The starting design is a helical minibinder of 77 residues, and its target is a thiol-disulfide isomerase and thioredoxin from Bacilli, possibly a single domain of it.

Target sequence: MGGITMDAQEQQLTDQEILDAIKTGKKMLFFTAGWCPDCAFIKPVMPEIEAEYDQYDWITVDRDANIKIAQKFGVMGIPSFIALEDGEEIGRFVNGDRKTRQEVEAFVDSIGK

Starting design: SREEEIRELRELMRALRVAMRKMRETIREFIERIRQGGRISDEDREEIIFEIMQQLYDIFFFATRMIRIIERMERQQ

Here is the predicted structure of the unmutated complex.
Amino acid sequence: MGGITMDAQEQQLTDQEILDAIKTGKKMLFFTAGWCPDCAFIKPVMPEIEAEYDQYDWITVDRDANIKIAQKFGVMGIPSFIALEDGEEIGRFVNGDRKTRQEVEAFVDSIGK
Amino acid sequence: SREEEIRELRELMRALRVAMRKMRETIREFIERIRQGGRISDEDREEIIFEIMQQLYDIFFFATRMIRIIERMERQQ
């Protein structure tokens, strides 16, 4: 029995959808863009990282399409990460450097449980 | 390796060109709105400024990385 072809297009959340989502729970914002070479470096392993830290709802924020979100959090460099709990920022890993899986894992671990 | 470094320089050059094009387009769109008599809200102005700052950040960041790679290649000569 053949499977249903997966839609390769992922949902791009609007600014308002992101703002609503971050009001409650544990959220991890992943700031990225399709043209970003450093983002391309980490992107292949992001699904595994997200599965490893599934206590967070991981939300992809496109720096260009979601410019108001990037502005709100003061994010210029990408790839960048901001962690929130119930609307309060609990950690950030924000700069333009490419980041390894190990560095991202170290950041998430540093926030605590 | 030398081939890896050349590839990195090419990727950075491409990224730099994208950032420069985006900044030019942002400024052009702003100018066009003004020329057509459009009004620009304070919110839109702040967003445009932030966008330009992001592109300047990218330009500076990519250029300094290219310089570091070039310096590394010279030290290995």

Binder helix 1 lies against target W35, P37 and D64. Helix 2 supplies most of the interface, running from target I67 and K68, past R63 and M76, to G96 and D38. All structures and binding outcomes here are computed by a predictive model, not measured. Each round alters the working design, meaning the best one so far.

## Round 1: E51K

Binder E51, on helix 2, has no lasting contact with the target. Put simply, E51K is predicted to make this binder stick more tightly, and it is kept. K51 rests against target I67, and binder F50 now also reaches target G74. Lysine's longer hydrocarbon stem probably covers the isoleucine better than glutamate can.

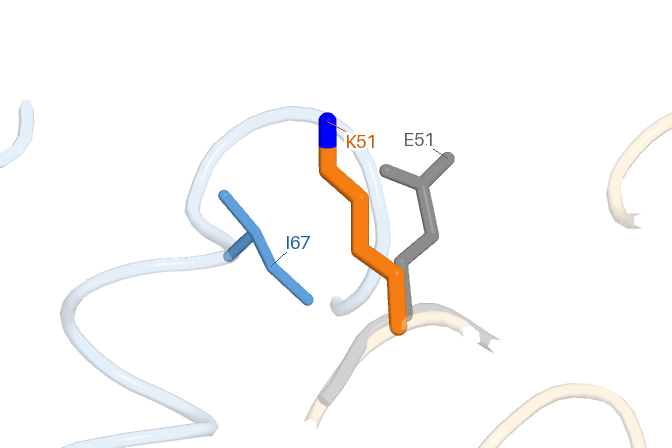
E51K beside target I67, with the old side chain in gray, the new one in orange and target residues in blue. The close-ups each come from a single predicted structure, whose polar contacts are dashed; the text goes by what most predictions agree on, which may be fewer bonds.

## Round 2: K22D/R65Y

Binder K22, on helix 1, forms a salt bridge with target D64 near R63. Binder R65, on helix 2, pairs with target D38 near R98. The substitutions sharply reduce predicted affinity and are dropped. No reliable bound arrangement emerges, so new contacts cannot be read. Removing positive partners for both aspartates is a plausible cause.

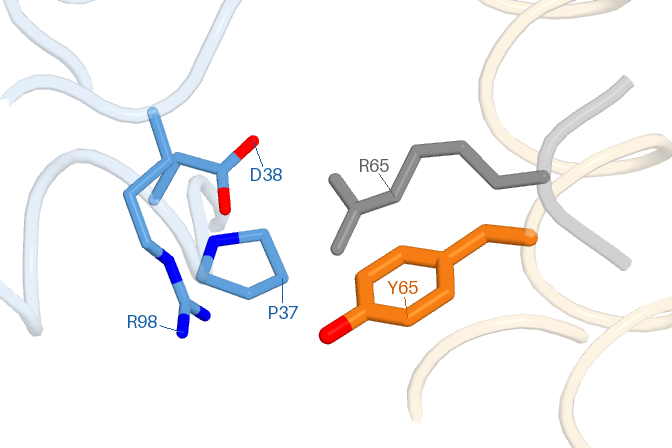
R65Y with target P37, D38 and R98.

## Round 3: F62E

Binder F62, on helix 2, leans on target W35. For the F62E variant, predicted affinity declines, so phenylalanine stays. E62 finds no stable partner, and binder Q54 loses a hydrogen bond to target R63. A charged carboxylate is likely a poor replacement for a ring against tryptophan.

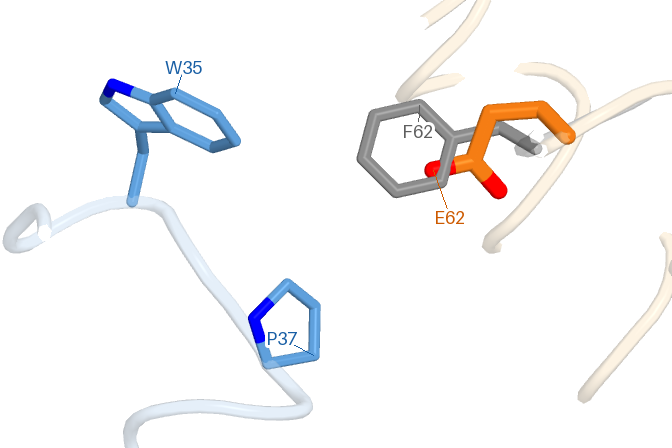
F62E with target W35 and P37.

## Round 4: E43Q/R65Q

Here E43Q/R65Q is examined. Binder E43, on helix 2, makes no regular target contact, while R65 bridges to target D38. Predicted binding is diminished, and the pair is discarded. Neither glutamine engages the target, and binder Q54 and Y57 lose contacts with target R63 and G96, respectively. The missing salt bridge is the likelier cause, though R65Q is not tested alone.

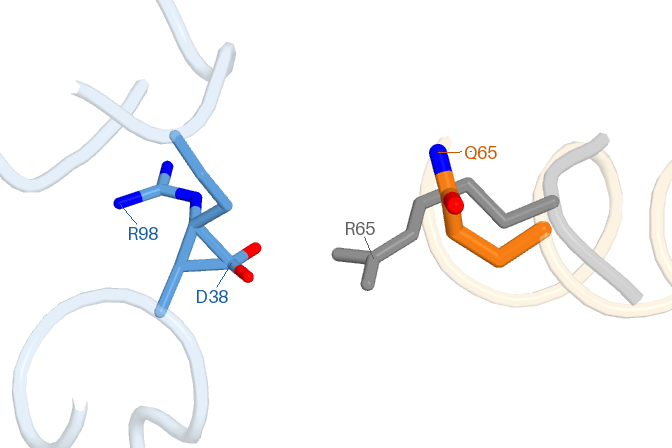
R65Q with target D38 and R98.

## Round 5: E47D/R65L

Binder E47, on helix 2, touches target I67 and pairs with K68, and R65 pairs with target D38. In comparison to the working design, E47D/R65L shows a large predicted loss of affinity and is rejected. The model cannot place this binder with confidence. Aspartate may be too short for target K68, and leucine cannot form a salt bridge, but their effects are inseparable here.

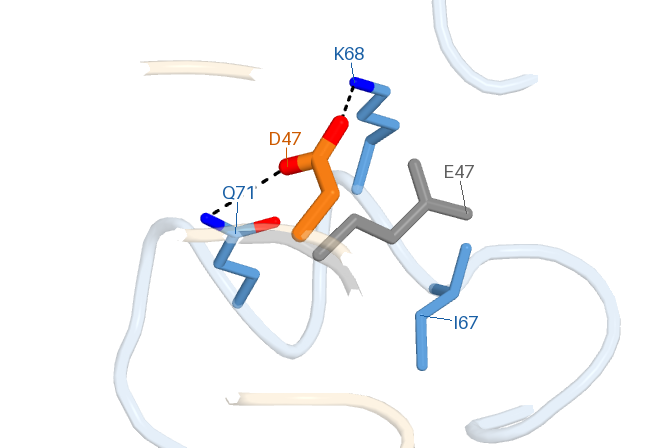
E47D with target I67, K68 and Q71.

## Round 6: K51R/F62L

Binder K51 sits against target I67, and F62 against target W35. Put simply, K51R/F62L makes the modelled binder stick less tightly, and neither is adopted. R51 retains the I67 contact, but L62 falls away from the tryptophan and binder M53 leaves target M76. Together with round 3, this suggests that position 62 needs the reach of its aromatic ring.

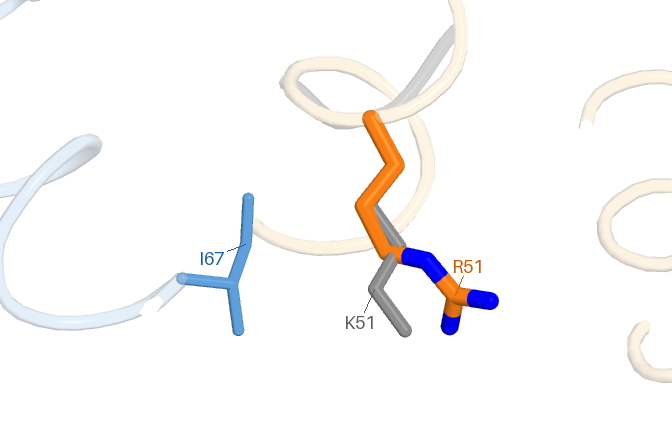
K51R beside target I67.

## Round 7: Q54E/Y57K

On binder helix 2, Q54 hydrogen bonds to target R63 and the V75 backbone. Y57 covers target M76, G77 and G96, hydrogen bonding to the G96 backbone. These substitutions greatly reduce predicted affinity and are set aside. No trustworthy complex is obtained. Placing charges against methionine and exposed backbone may be costly, as may losing the tyrosine ring.

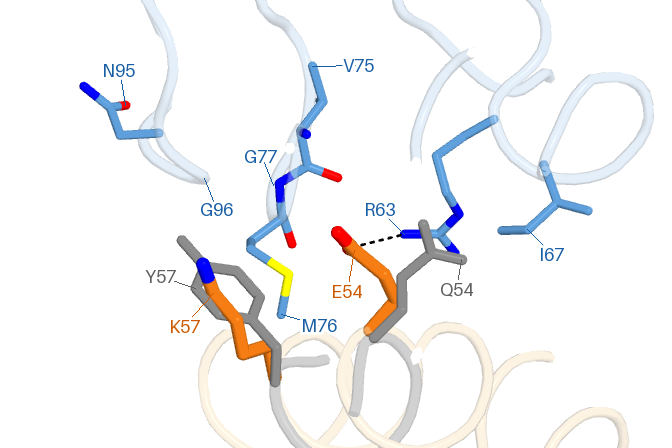
Q54E/Y57K with target R63, V75, M76, G77 and G96.

## Round 8: E8Y/D58S

Binder E8, on helix 1, has no persistent target contact, while D58, on helix 2, forms a salt bridge with target R63. For the E8Y/D58S variant, predicted affinity improves greatly, and it becomes the working design.

Y8 lies against target P37 and R98 and hydrogen bonds to D38, while S58 holds target R63 through a hydrogen bond. Binder Q55 also bonds to R63, binder F61 reaches target D97, and binder R65 gains a salt bridge to D97 while moving away from R98. Binder Y57 loses some contact with target G96. The tyrosine plausibly extends the interface, although the credit belongs to the pair.

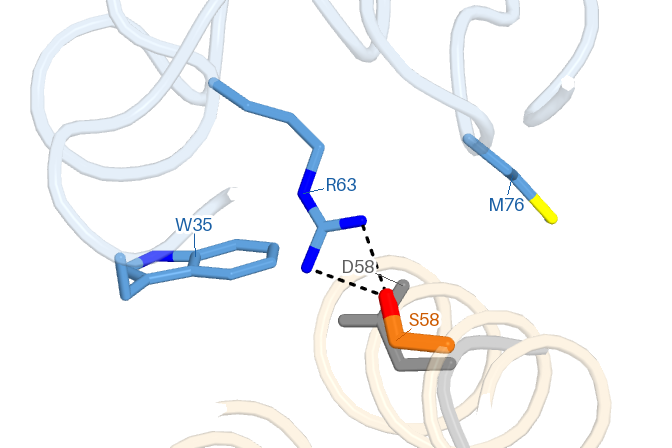
D58S with target W35, R63 and M76.

## Round 9: Q54A/F61V

Here Q54A/F61V, both on helix 2, is examined. Binder Q54 touches target R63 and M76 and hydrogen bonds to R63 and the V75 backbone, while F61 rests on target G96 and D97. Predicted binding is enhanced, and both carry forward.

A54 still touches both R63 and M76, bonding to R63 through its own backbone, whereas V61 only grazes G96. Binder E47, S58 and F62 gain contact with target K68, W35 and P37, respectively, though binder Q55 loses its bond to R63. Smaller side chains may let the helix settle more snugly.

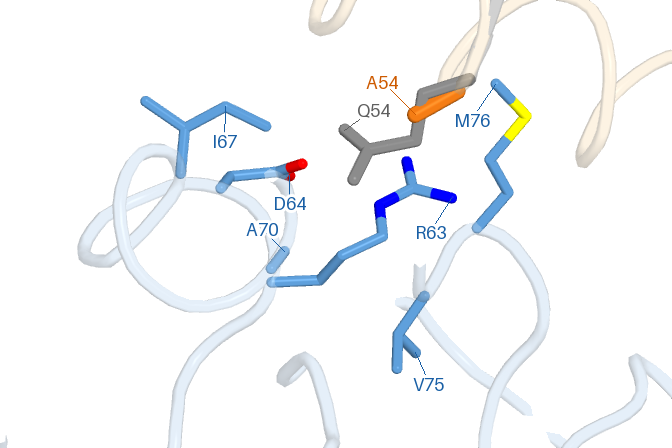
Q54A with target R63, D64, I67, V75 and M76.

## Round 10: E47Y/F50T

Binder E47 touches target I67 and pairs with K68. F50, on helix 2, spreads over target I67, A70, Q71, G74 and M76. Compared with the working design, E47Y/F50T shows essentially no change in predicted affinity and is not taken up.

Y47 touches I67 and K68 without the salt bridge, and T50 touches I67 and hydrogen bonds to Q71. Binder Q55 gains a bond to target D64, while binder A54 leaves target M76 and Y57 loses its backbone bond. The new polar contacts may offset these losses.

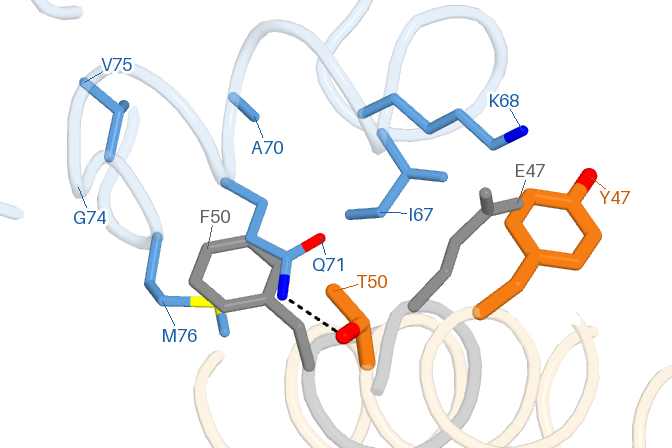
F50T and E47Y with target I67, K68, A70, Q71 and M76.

## Round 11: A15R

Binder A15, on helix 1, sits against target P37. Put simply, A15R is expected to make this binder stick far less tightly, so alanine stays. R15 touches target W35 and P37 and bonds to the W35 backbone. However, binder Y8 loses target D38 and R98, and the salt bridge from binder K22 to target D64 breaks. The bulky arginine probably displaces helix 1, costing more than it adds.

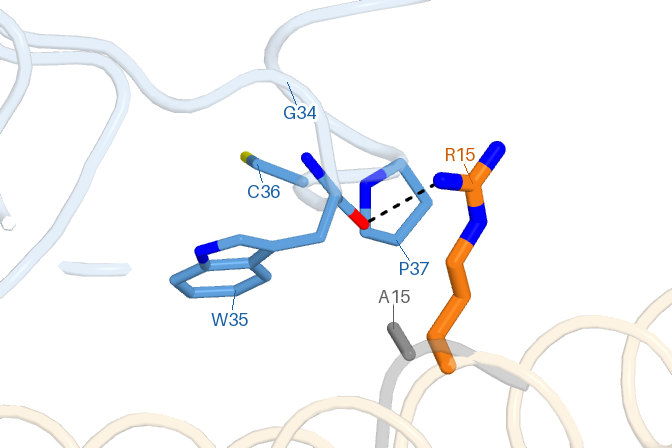
A15R with target G34, W35, C36 and P37.

## Round 12: E11L/F50P

Binder E11, on helix 1, only brushes target P37, while F50 covers the target patch from I67 to M76. The substitutions reduce predicted affinity and are left out. L11 remains marginal, and P50 reaches only I67 and Q71. Binder E47 and A54 also lose packing contacts. Since threonine is tolerated in round 10, proline may be distorting the helix as well as shrinking the contact.

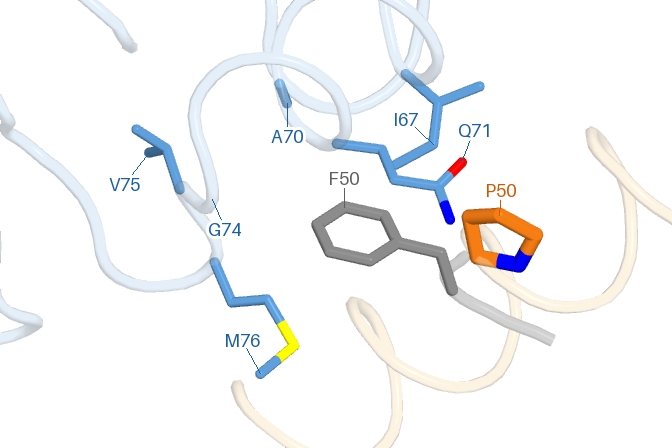
F50P with target I67, A70, Q71 and M76.

## Round 13: Y8F/E46K

Binder Y8 touches target P37 and R98 and hydrogen bonds to D38. E46, on helix 2, skims target Q71. For the Y8F/E46K variant, computed affinity declines, and the working design stands. F8 keeps only R98, and K46 stays peripheral. Binder K22 loses its salt bridge, while binder R65 loses a bond to the target G96 backbone and approaches the like-charged R98. The absent tyrosine hydroxyl may be responsible.

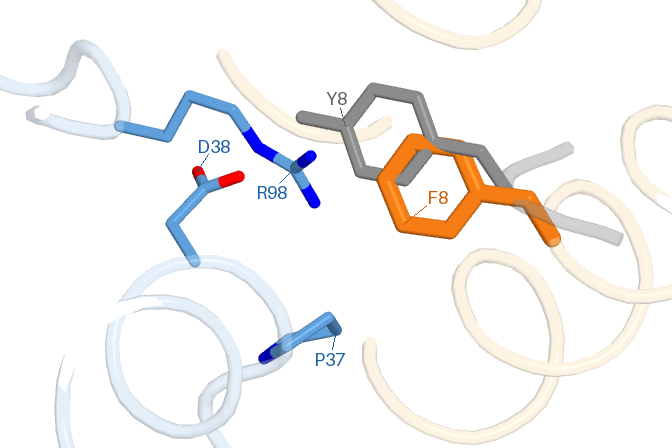
Y8F with target P37, D38 and R98.

## Round 14: Y8F/E47Y

Here Y8F/E47Y is examined. Binder Y8 hydrogen bonds to target D38, and E47 pairs with target K68. Modelled binding is diminished, and neither is retained. Both new rings preserve the packing but lose the polar interactions. Binder A54 also leaves target M76, and R65 again loses its backbone bond. As E47Y appears in a neutral pair and Y8F in two weaker ones, the hydroxyl at position 8 probably matters.

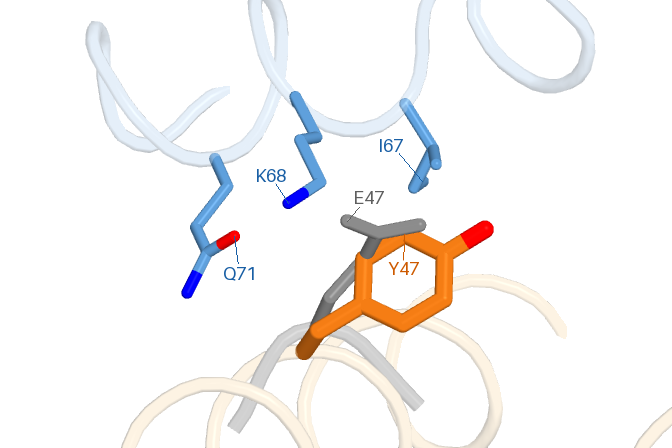
E47Y with target I67, K68 and Q71.

## Round 15: E47W/V61Q

Binder E47 contacts target I67 and K68, while V61 lightly touches target G96. Relative to the working design, E47W/V61Q shows a predicted loss of affinity and is passed over. W47 touches only K68, without a salt bridge, and Q61 merely skims G96 and D97. Neither seems to make up for the lost glutamate contacts.

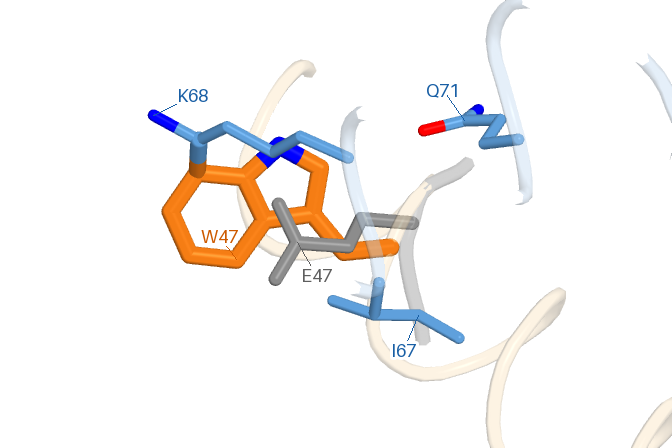
E47W with target I67, K68 and Q71.

## Round 16: K51R/Q55Y

Binder K51 lies on target I67, and Q55, on helix 2, has only a faint contact with target R63. Put simply, K51R/Q55Y is predicted to make this binder stick more tightly, and both are kept.

R51 holds I67 and adds a hydrogen bond to the target D64 backbone. Y55 meets target W35 and D64 and hydrogen bonds to D64, though binder A54 leaves target M76. K51R also appears in the weaker pair of round 6, so the tyrosine may drive the gain or help position the arginine.

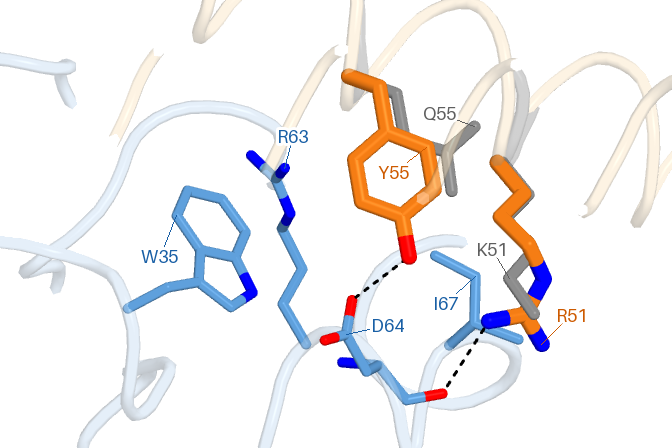
Q55Y and K51R with target W35, R63, D64 and I67.

## The resulting design

The best design overall carries E8Y/E51R/Q54A/Q55Y/D58S/F61V relative to the start. Its predicted binding is far stronger, and its interface is modelled with confidence.

Final design: SREEEIRYLRELMRALRVAMRKMRETIREFIERIRQGGRISDEDREEIIFRIMAYLYSIFVFATRMIRIIERMERQQ

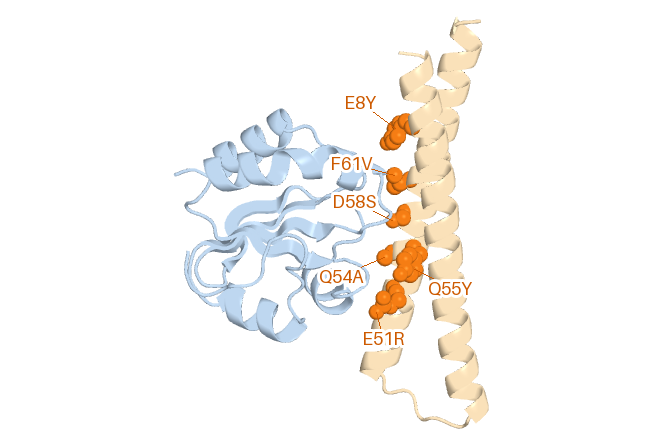
The whole final complex, with the target in pale blue, the binder in pale orange and side chains that differ from the start as orange spheres.

The predictions favor a binder that surrounds target W35 and P37 with largely nonpolar side chains: V18, aromatic Y55 and F62, and a small A15. Tyrosine suits position 8, where its hydroxyl reaches target D38, and position 57, where it covers target M76 and G77 and bonds to the G96 backbone. Binder F50 and M53 also cover M76, although threonine at 50 is tolerated alongside Y47.

Small residues are favored at binder positions 54 and 58, facing target R63, and at 61, though each arrives with another substitution. A long, positive side chain at 51 suits target I67. The preferred charge pairs are binder K22 with target D64, binder E47 with target K68, and binder R65 with target D97, or D38 in the starting design.

The predictions argue against arginine at 15 and glutamate at 62. With less certainty, because the substitutions come paired, they also disfavor leucine at 62, proline at 50, phenylalanine at 8, charges at 54 and 57 together, and removing the positive charge at 65.